# Shaping a minibinder against a ribbon-helix-helix protein

The target is a ribbon-helix-helix domain-containing protein from Pseudomonadota, possibly just one domain of it. Its binding site is a largely helical surface where hydrophobic side chains lie among charged ones.

Target sequence: MPLAISGLTAKCPAMPLLKRSLSLAGHRTSISLEPDFWAELDRLARDQGQSLASLIGEIDAAREGEPLASSVRIWVLQALRRELDGA

The starting minibinder, 71 residues long: SKEALLAATERIIVTLLEAIKAAPEAHPYKEQMDNRKLMVKFKEKAPGKAEETQRMIDQLSAIIQDAFFNQ

Folding the sequences together gives this model.
């Protein structure tokens, strides 16, 4: 008999973070973000004709000492807001 | 499409709410907003009500900025 019932023990707790390393202004920086944020960042960079590193580098330069990952998350949320306004 | 954009926005909002709940004991969040109530309001209003979605996004942005201001 297969173990199909036992296969239901996997839980989906908090969404896992995915780590990417980027070169930002000559520094190698690692950022961990949720998959949905990476997907939107990739799309937004593509839509703006920028590399991902270039887009995140602009966010990094503007954050004024706030944590980078938090600044990126907020930036993505505000970018989606602007797109909804223009829709 | 607008439907796809709203769906993406909902996923991002849910992800942010879960990240806030998973943050190590961030007590300032408890008194500013009940994240479950905010998520219910977003799900009730997101389809076809872009202005209300924008206000909820602004509220979430402020909560996140306030949370990380505590560093």
């Amino acid at each position: 008999m297969p173990l199909a019932i036992s296969g239901l023990t996997a839980k989906c707790p908090a969404m896992p973070l995915l780590k990417r390393s980027l070169s930002l202004a000559g520094h190698r920086t690692s950022i961990s973000l949720e998959p949905d944020f990476w997907a939107e960042l990739d799309r937004l960079a593509r839509d703006q004709g920028q590399s991902l590193a270039s887009l995140i580098g602009e966010i990094d330069a503007a954050r004024e000492g706030e944590p980078l990952a938090s600044s990126v998350r907020i930036w993505v949320l505000q970018a989606l807001r602007r797109e909804l306004d223009g829709a | 499409s607008k439907e796809a954009l709203l769906a993406a926005t909902e996923r991002i909002i849910v992800t942010l709410l879960e990240a806030i709940k998973a943050a190590p004991e961030a007590h300032p969040y408890k008194e500013q907003m009940d994240n479950r109530k905010l998520m219910v309001k977003f799900k009730e209003k997101a389809p076809g009500k872009a202005e209300e979605t924008q206000r909820m996004i602004d509220q979430l942005s402020a909560i996140i900025q306030d949370a990380f201001f505590n560093q």

All structures and binding outcomes here are predictions, with no laboratory measurement behind them.

At the start, binder helix 1 lies against target residues including Phe37, Leu80 and Leu84, while helix 3 reaches target Ile74, Leu77 and Arg81. Each design makes substitutions in the best binder so far, called the reference, and is compared with it. Substitutions carry forward only when a design becomes the reference.

## Around the starting interface

The first substitution is Asp34→Glu in helix 2, where the aspartate has no stable contact with the target. Predicted affinity rises sharply, and this becomes the reference. The glutamate makes no lasting contact either, but binder Tyr29 gains hydrogen bonds to target Ser70 and Arg73, and binder Phe68 meets target Glu66. Glutamate favors helices more than aspartate does, so it may steady helix 2 and help position Tyr29.

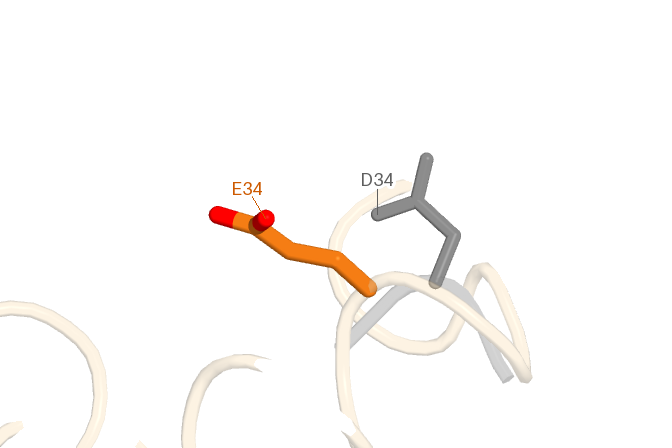
Asp34→Glu, with the old side chain gray and the new one orange; target residues, blue in close-ups, are too distant to appear here. The close-ups each come from a single predicted structure, whose polar contacts are dashed; the discussion ignores those that don't recur across predictions.

Leu5→Tyr + Ile12→Tyr + Thr53→Gly spans helices 1 and 3. Leu5 rests on target Glu83 and Leu84, Ile12 on target Asp36, Phe37, Glu40 and Leu80, and Thr53 on target Leu84. The design is far less likely to bind, by the model, and has no reliable placement. The tyrosines may be too bulky, or glycine may loosen helix 3, but their effects cannot be separated.

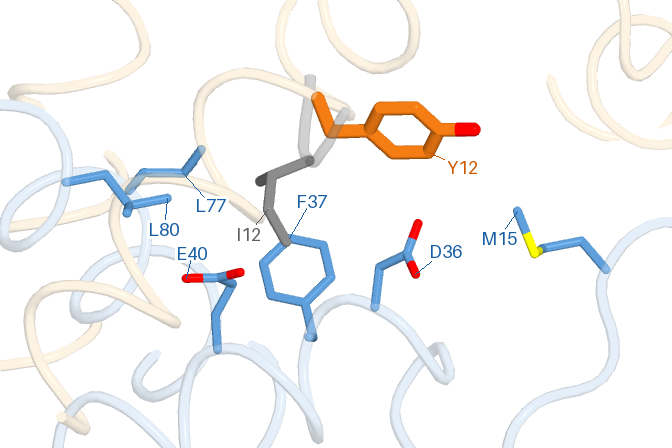
Ile12→Tyr overlaid on the reference pose, near target Asp36, Phe37, Glu40 and Leu80.

Lys2→His alters the start of helix 1, where lysine touches target Ala87. It is predicted to impair binding greatly. Histidine only grazes target Leu84, and the binder shifts, losing both Tyr29 hydrogen bonds and the one from its Ser61 to target Gln78. The small local change does not readily explain so wide a disturbance.

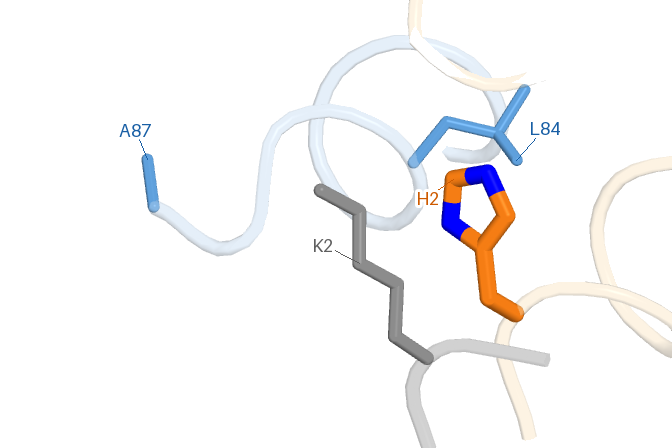
Lys2→His beside target Leu84 and Ala87.

Thr9→Val exchanges a hydroxyl for a methyl on a helix 1 residue that leans on target Leu84. Predicted affinity falls steeply. Valine reaches target Leu80 as well as Leu84, but binder Tyr29 loses its bond to target Arg73. The added hydrophobic contact may come at the cost of fit elsewhere.

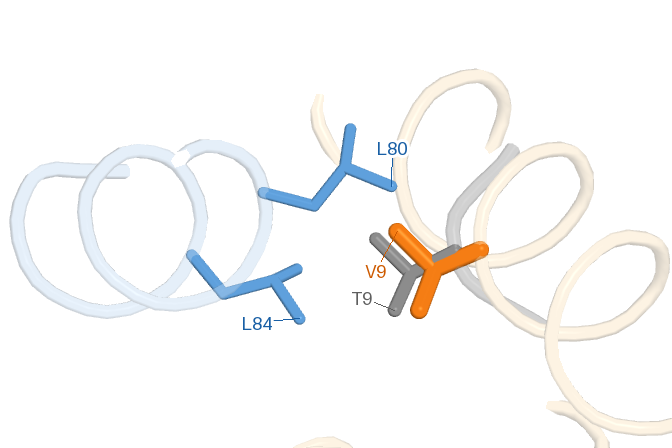
Thr9→Val beside target Leu80 and Leu84.

## The loop, helix 3 and the central patch

Pro24→Ile lies in the loop after helix 1, where proline has no consistent target partner. The design is far inferior by the score, and its position on the target is uncertain. Proline restricts the backbone, so it may be holding the loop in a shape that aligns the helices.

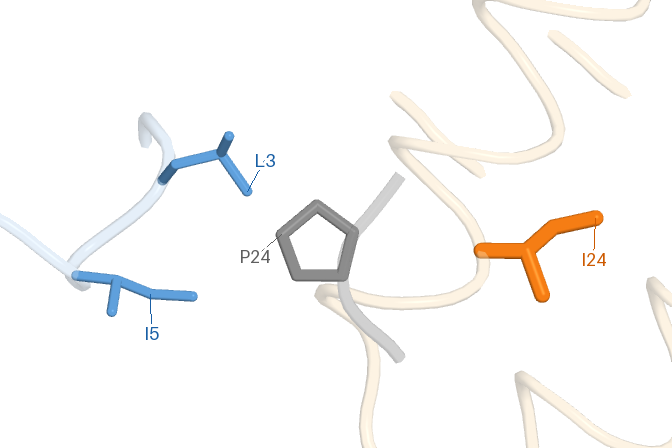
Pro24→Ile overlaid on the reference pose, near target Leu3 and Ile5.

In helix 3, Ile57→Met replaces a side chain lying against target Leu77 and Arg81. Predicted affinity falls. Methionine keeps both partners and adds target Leu80, yet the hydrogen bonds from binder Tyr29 to target Arg73 and binder Ser61 to target Gln78 disappear. The longer side chain may nudge these polar pairs apart.

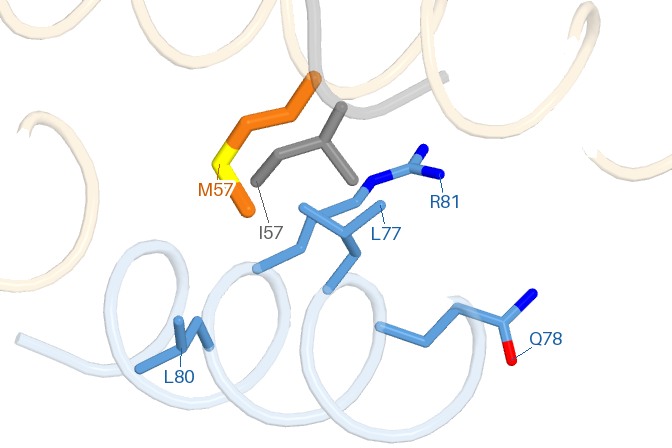
Ile57→Met among target Leu77, Gln78, Leu80 and Arg81.

His27→Glu puts a negative charge at a loop position with no regular target contact. This is predicted to impair binding. Glutamate finds no partner, and binder Tyr29 and Ser61 lose their hydrogen bonds to the target, perhaps because the loop settles differently.

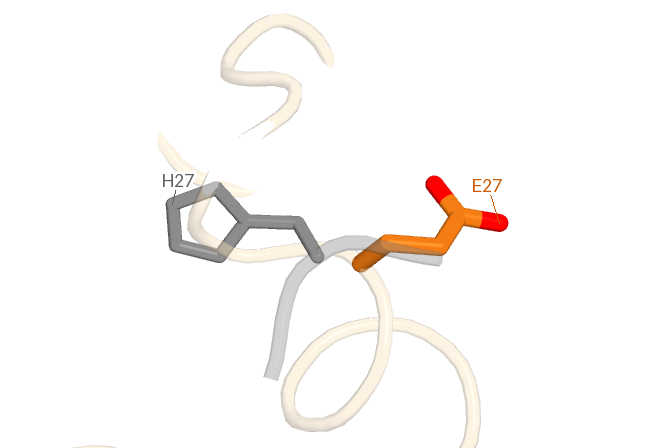
His27→Glu, with no target residue near enough to draw.

Leu16→Lys + Tyr29→Phe + Ile64→Val changes all three helices. Leu16 contacts target Phe37, Tyr29 bonds to target Ser70 and Arg73, and Ile64 sits against target Ser70 and Ile74. Binding is much less likely, by the model, and no dependable pose emerges. Lysine brings charge to a hydrophobic patch, phenylalanine lacks the bonding hydroxyl, and valine fills less space; any of these could contribute.

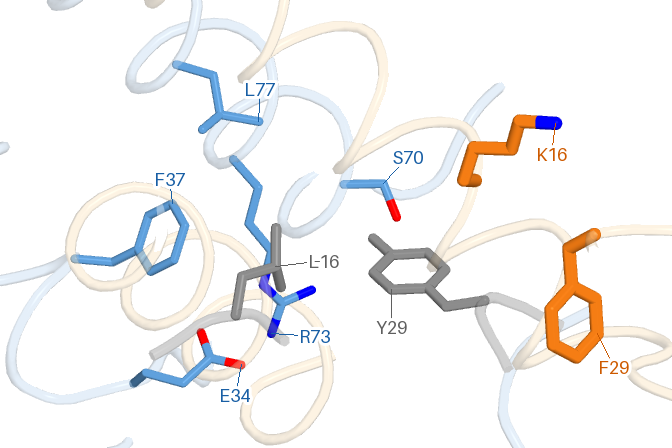
Leu16→Lys and Tyr29→Phe overlaid on the reference pose, near target Phe37, Ser70 and Arg73.

Ile12→Asn changes only the residue nestled among target Asp36, Phe37, Glu40 and Leu80. Predicted affinity falls sharply, and the binder cannot be placed with confidence. Polar asparagine is probably a poor cover for target Phe37 and Leu80. The earlier tyrosine design is also consistent with a need for a medium-sized hydrophobic residue here.

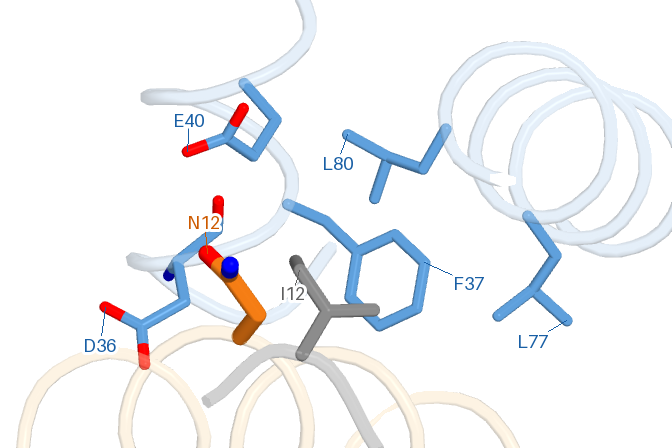
Ile12→Asn overlaid on the reference pose, near target Asp36, Phe37, Glu40 and Leu80.

Leu60→Arg replaces a helix 3 residue that just brushes target Leu77. The design is inferior by the score. Arginine holds no target contact, and the binder moves, gaining helix 1 contacts but losing the Tyr29 bonds. Leucine may mainly support the binder's own core, where a charge would fit badly.

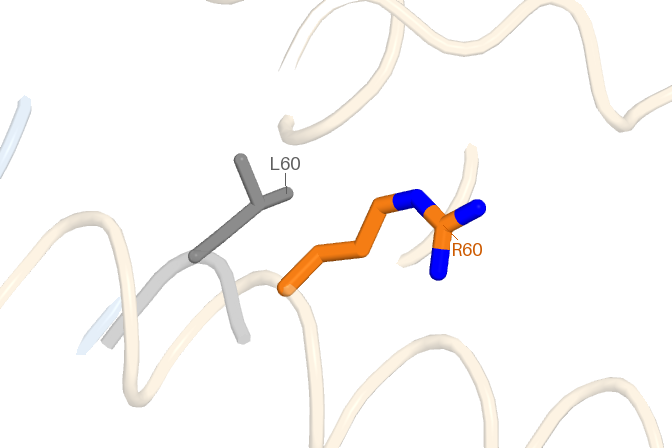
Leu60→Arg, with no target residue in range.

## Across the three helices and their rim

Ala22→Tyr + Asn35→Leu + Gln54→Met places one substitution in each helix. Ala22 skims target Cys12, Asn35 has no settled contact, and Gln54 lies against target Arg81 while hydrogen-bonding to target Asp85. The combination is predicted to improve binding greatly and becomes the reference.

Tyr22 now rests on target Ala14 and Leu35 on target Leu77, while Met54 has no stable partner. The pose changes: binder Pro28 and Lys30 meet target Ser70 and Ile74 respectively, and the Tyr29 bonds vanish. A more hydrophobic helix 2 plausibly favors this arrangement, although this design isolates no single substitution.

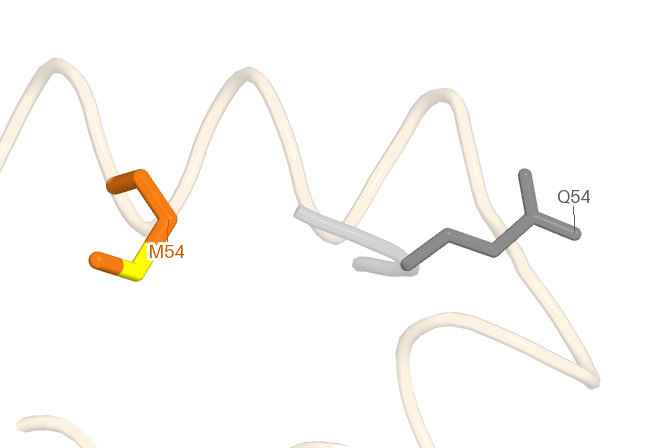
Gln54→Met, with no target residue close enough to show.

Arg11→Val removes a positive charge from helix 1, where arginine only lightly touches target Asp36. Predicted affinity is about the same, so the reference stands. Valine settles against that aspartate, suggesting that the charge contributes little in this pose.

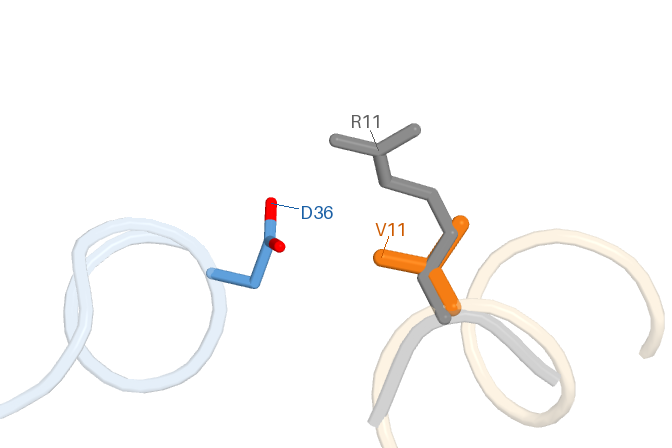
Arg11→Val beside target Asp36.

Arg11→Asn puts a small polar residue at the same glancing contact. The design is about level by the score. Asparagine also just grazes target Asp36, and the similar results for three different chemistries suggest a tolerant rim position.

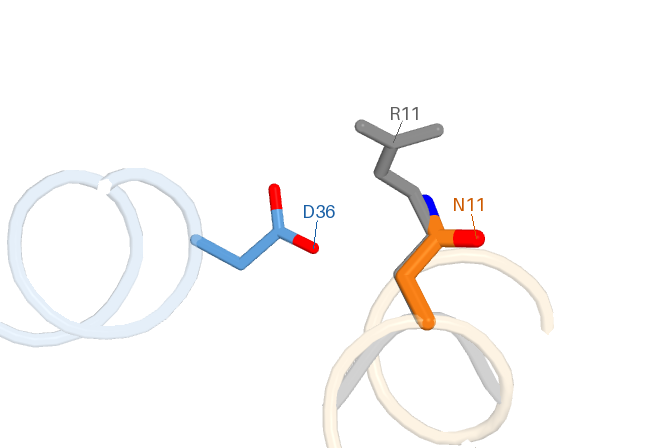
Arg11→Asn beside target Asp36.

## The loop and helix 2

Ala26→Asp changes a loop residue in marginal contact with target Arg73. Predicted affinity falls a long way. Aspartate forms no salt bridge with that arginine, or any other lasting contact. The binder shifts, its Pro28 and Glu31 losing their hold on target Ser70 and its Lys30 leaving target Ile74. Aspartate may reshape the loop and so unseat helix 2.

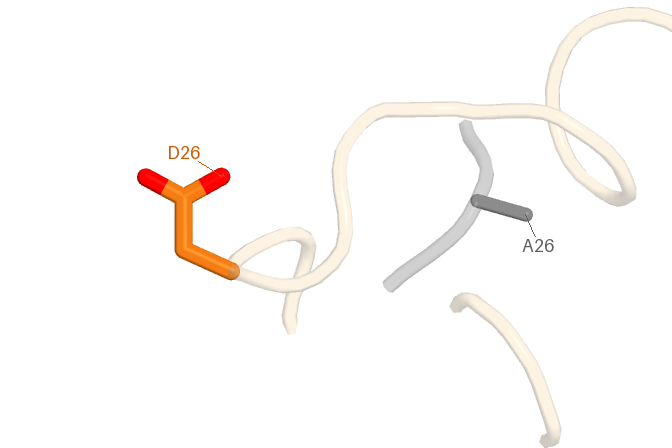
Ala26→Asp, with no target residue within drawing distance.

Lys30→Glu reverses the charge of a helix 2 residue lying on target Ile74. The design is about as likely to bind, by the model, and is not kept. Glutamate retains the contact despite sitting near the like charge of target Glu66. The carbon stretch of either side chain probably does the work.

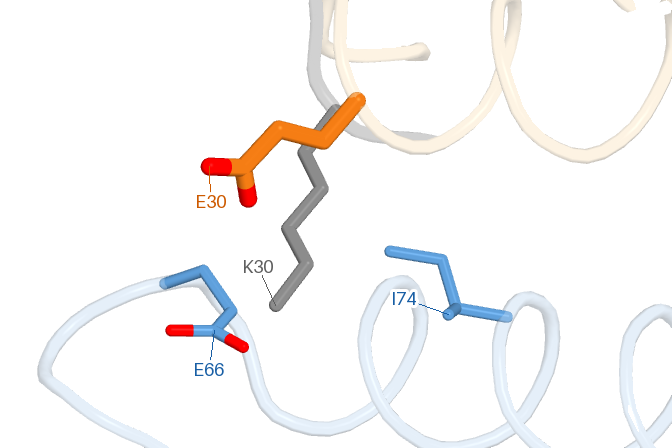
Lys30→Glu near target Glu66 and Ile74.

Glu34→Gln neutralizes a binder residue that now lies along target Ile74, Leu77 and Gln78, with a hydrogen bond to that glutamine and a salt bridge to target Arg81. Predicted affinity hardly moves, and glutamate stays. The new side chain keeps the packing without either polar link, so shape seems to matter more than charge here.

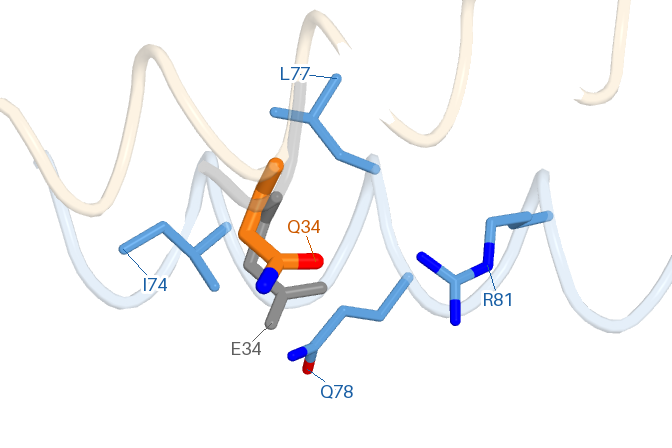
Glu34→Gln among target Ile74, Leu77, Gln78 and Arg81.

## The periphery of helices 3 and 1

Met54→Gln restores the starting residue at a helix 3 position where methionine has no steady partner. It is predicted to improve binding, and the design becomes the reference. Glutamine makes no stable contact either, so contacts do not explain the gain; a polar residue may simply suit a position facing water. The earlier triple substitution therefore probably owes its benefit to Tyr22, Leu35 or both.

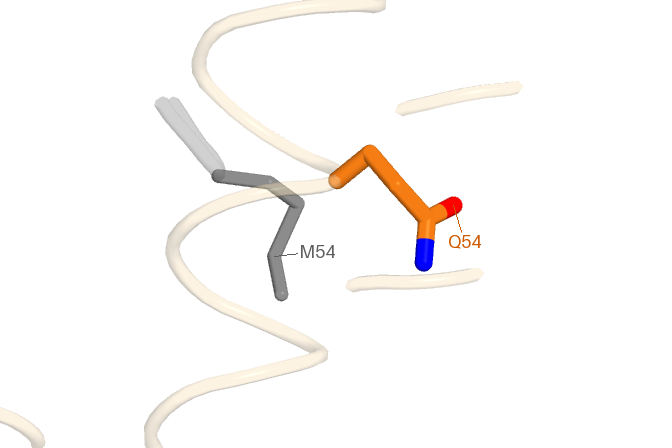
Met54→Gln, with no target residue near enough to appear.

Leu6→His replaces a helix 1 residue at the fringe of target Leu84. Predicted binding is essentially unchanged, and leucine stays. Histidine touches just as lightly, while binder Lys45 loses its hydrogen bonds to the backbone of target Leu84 and Ala87, suggesting that these add little.

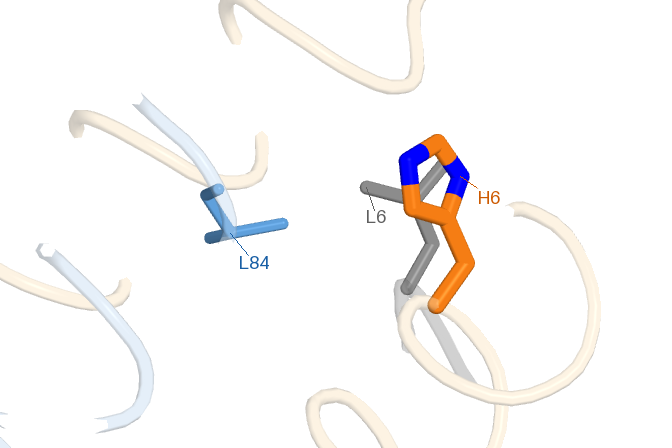
Leu6→His beside target Leu84.

## The interface as a whole

The best design carries Ala22→Tyr + Asp34→Glu + Asn35→Leu and is far superior to the start by the score.

Its sequence: SKEALLAATERIIVTLLEAIKYAPEAHPYKEQMELRKLMVKFKEKAPGKAEETQRMIDQLSAIIQDAFFNQ

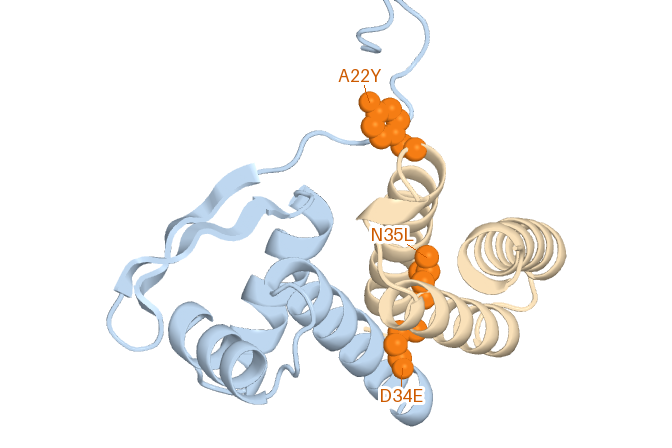
The final complex, with the target pale blue, the binder pale orange and side chains that differ from the start as orange spheres.

The predictions favor a binder that covers target Phe37, Leu77, Leu80 and Leu84 with aliphatic side chains: Leu5, Ile12 and Leu16 from helix 1, and Leu35 and Leu38 from helix 2. Of these, only Ile12 is tested alone. Binder Tyr22, favored in combination with Leu35, extends the interface to target Pro13 and Ala14.

Around this patch, binder Glu31, Glu34 and Lys41 form modelled salt bridges with target Arg73, Arg81 and Asp85 respectively, although glutamine serves about as well at binder position 34. Binder positions 6, 11 and 30 tolerate the replacements tried, and position 54 favors glutamine over methionine.

The predictions argue against asparagine at binder position 12, acidic residues at loop positions 26 and 27, and isoleucine in place of Pro24. In the earlier pose they also disfavor binder His2, Val9, Met57 and Arg60. Overall, they favor hydrophobic cover that leaves the loop and helices well seated, rather than extra contacts for their own sake.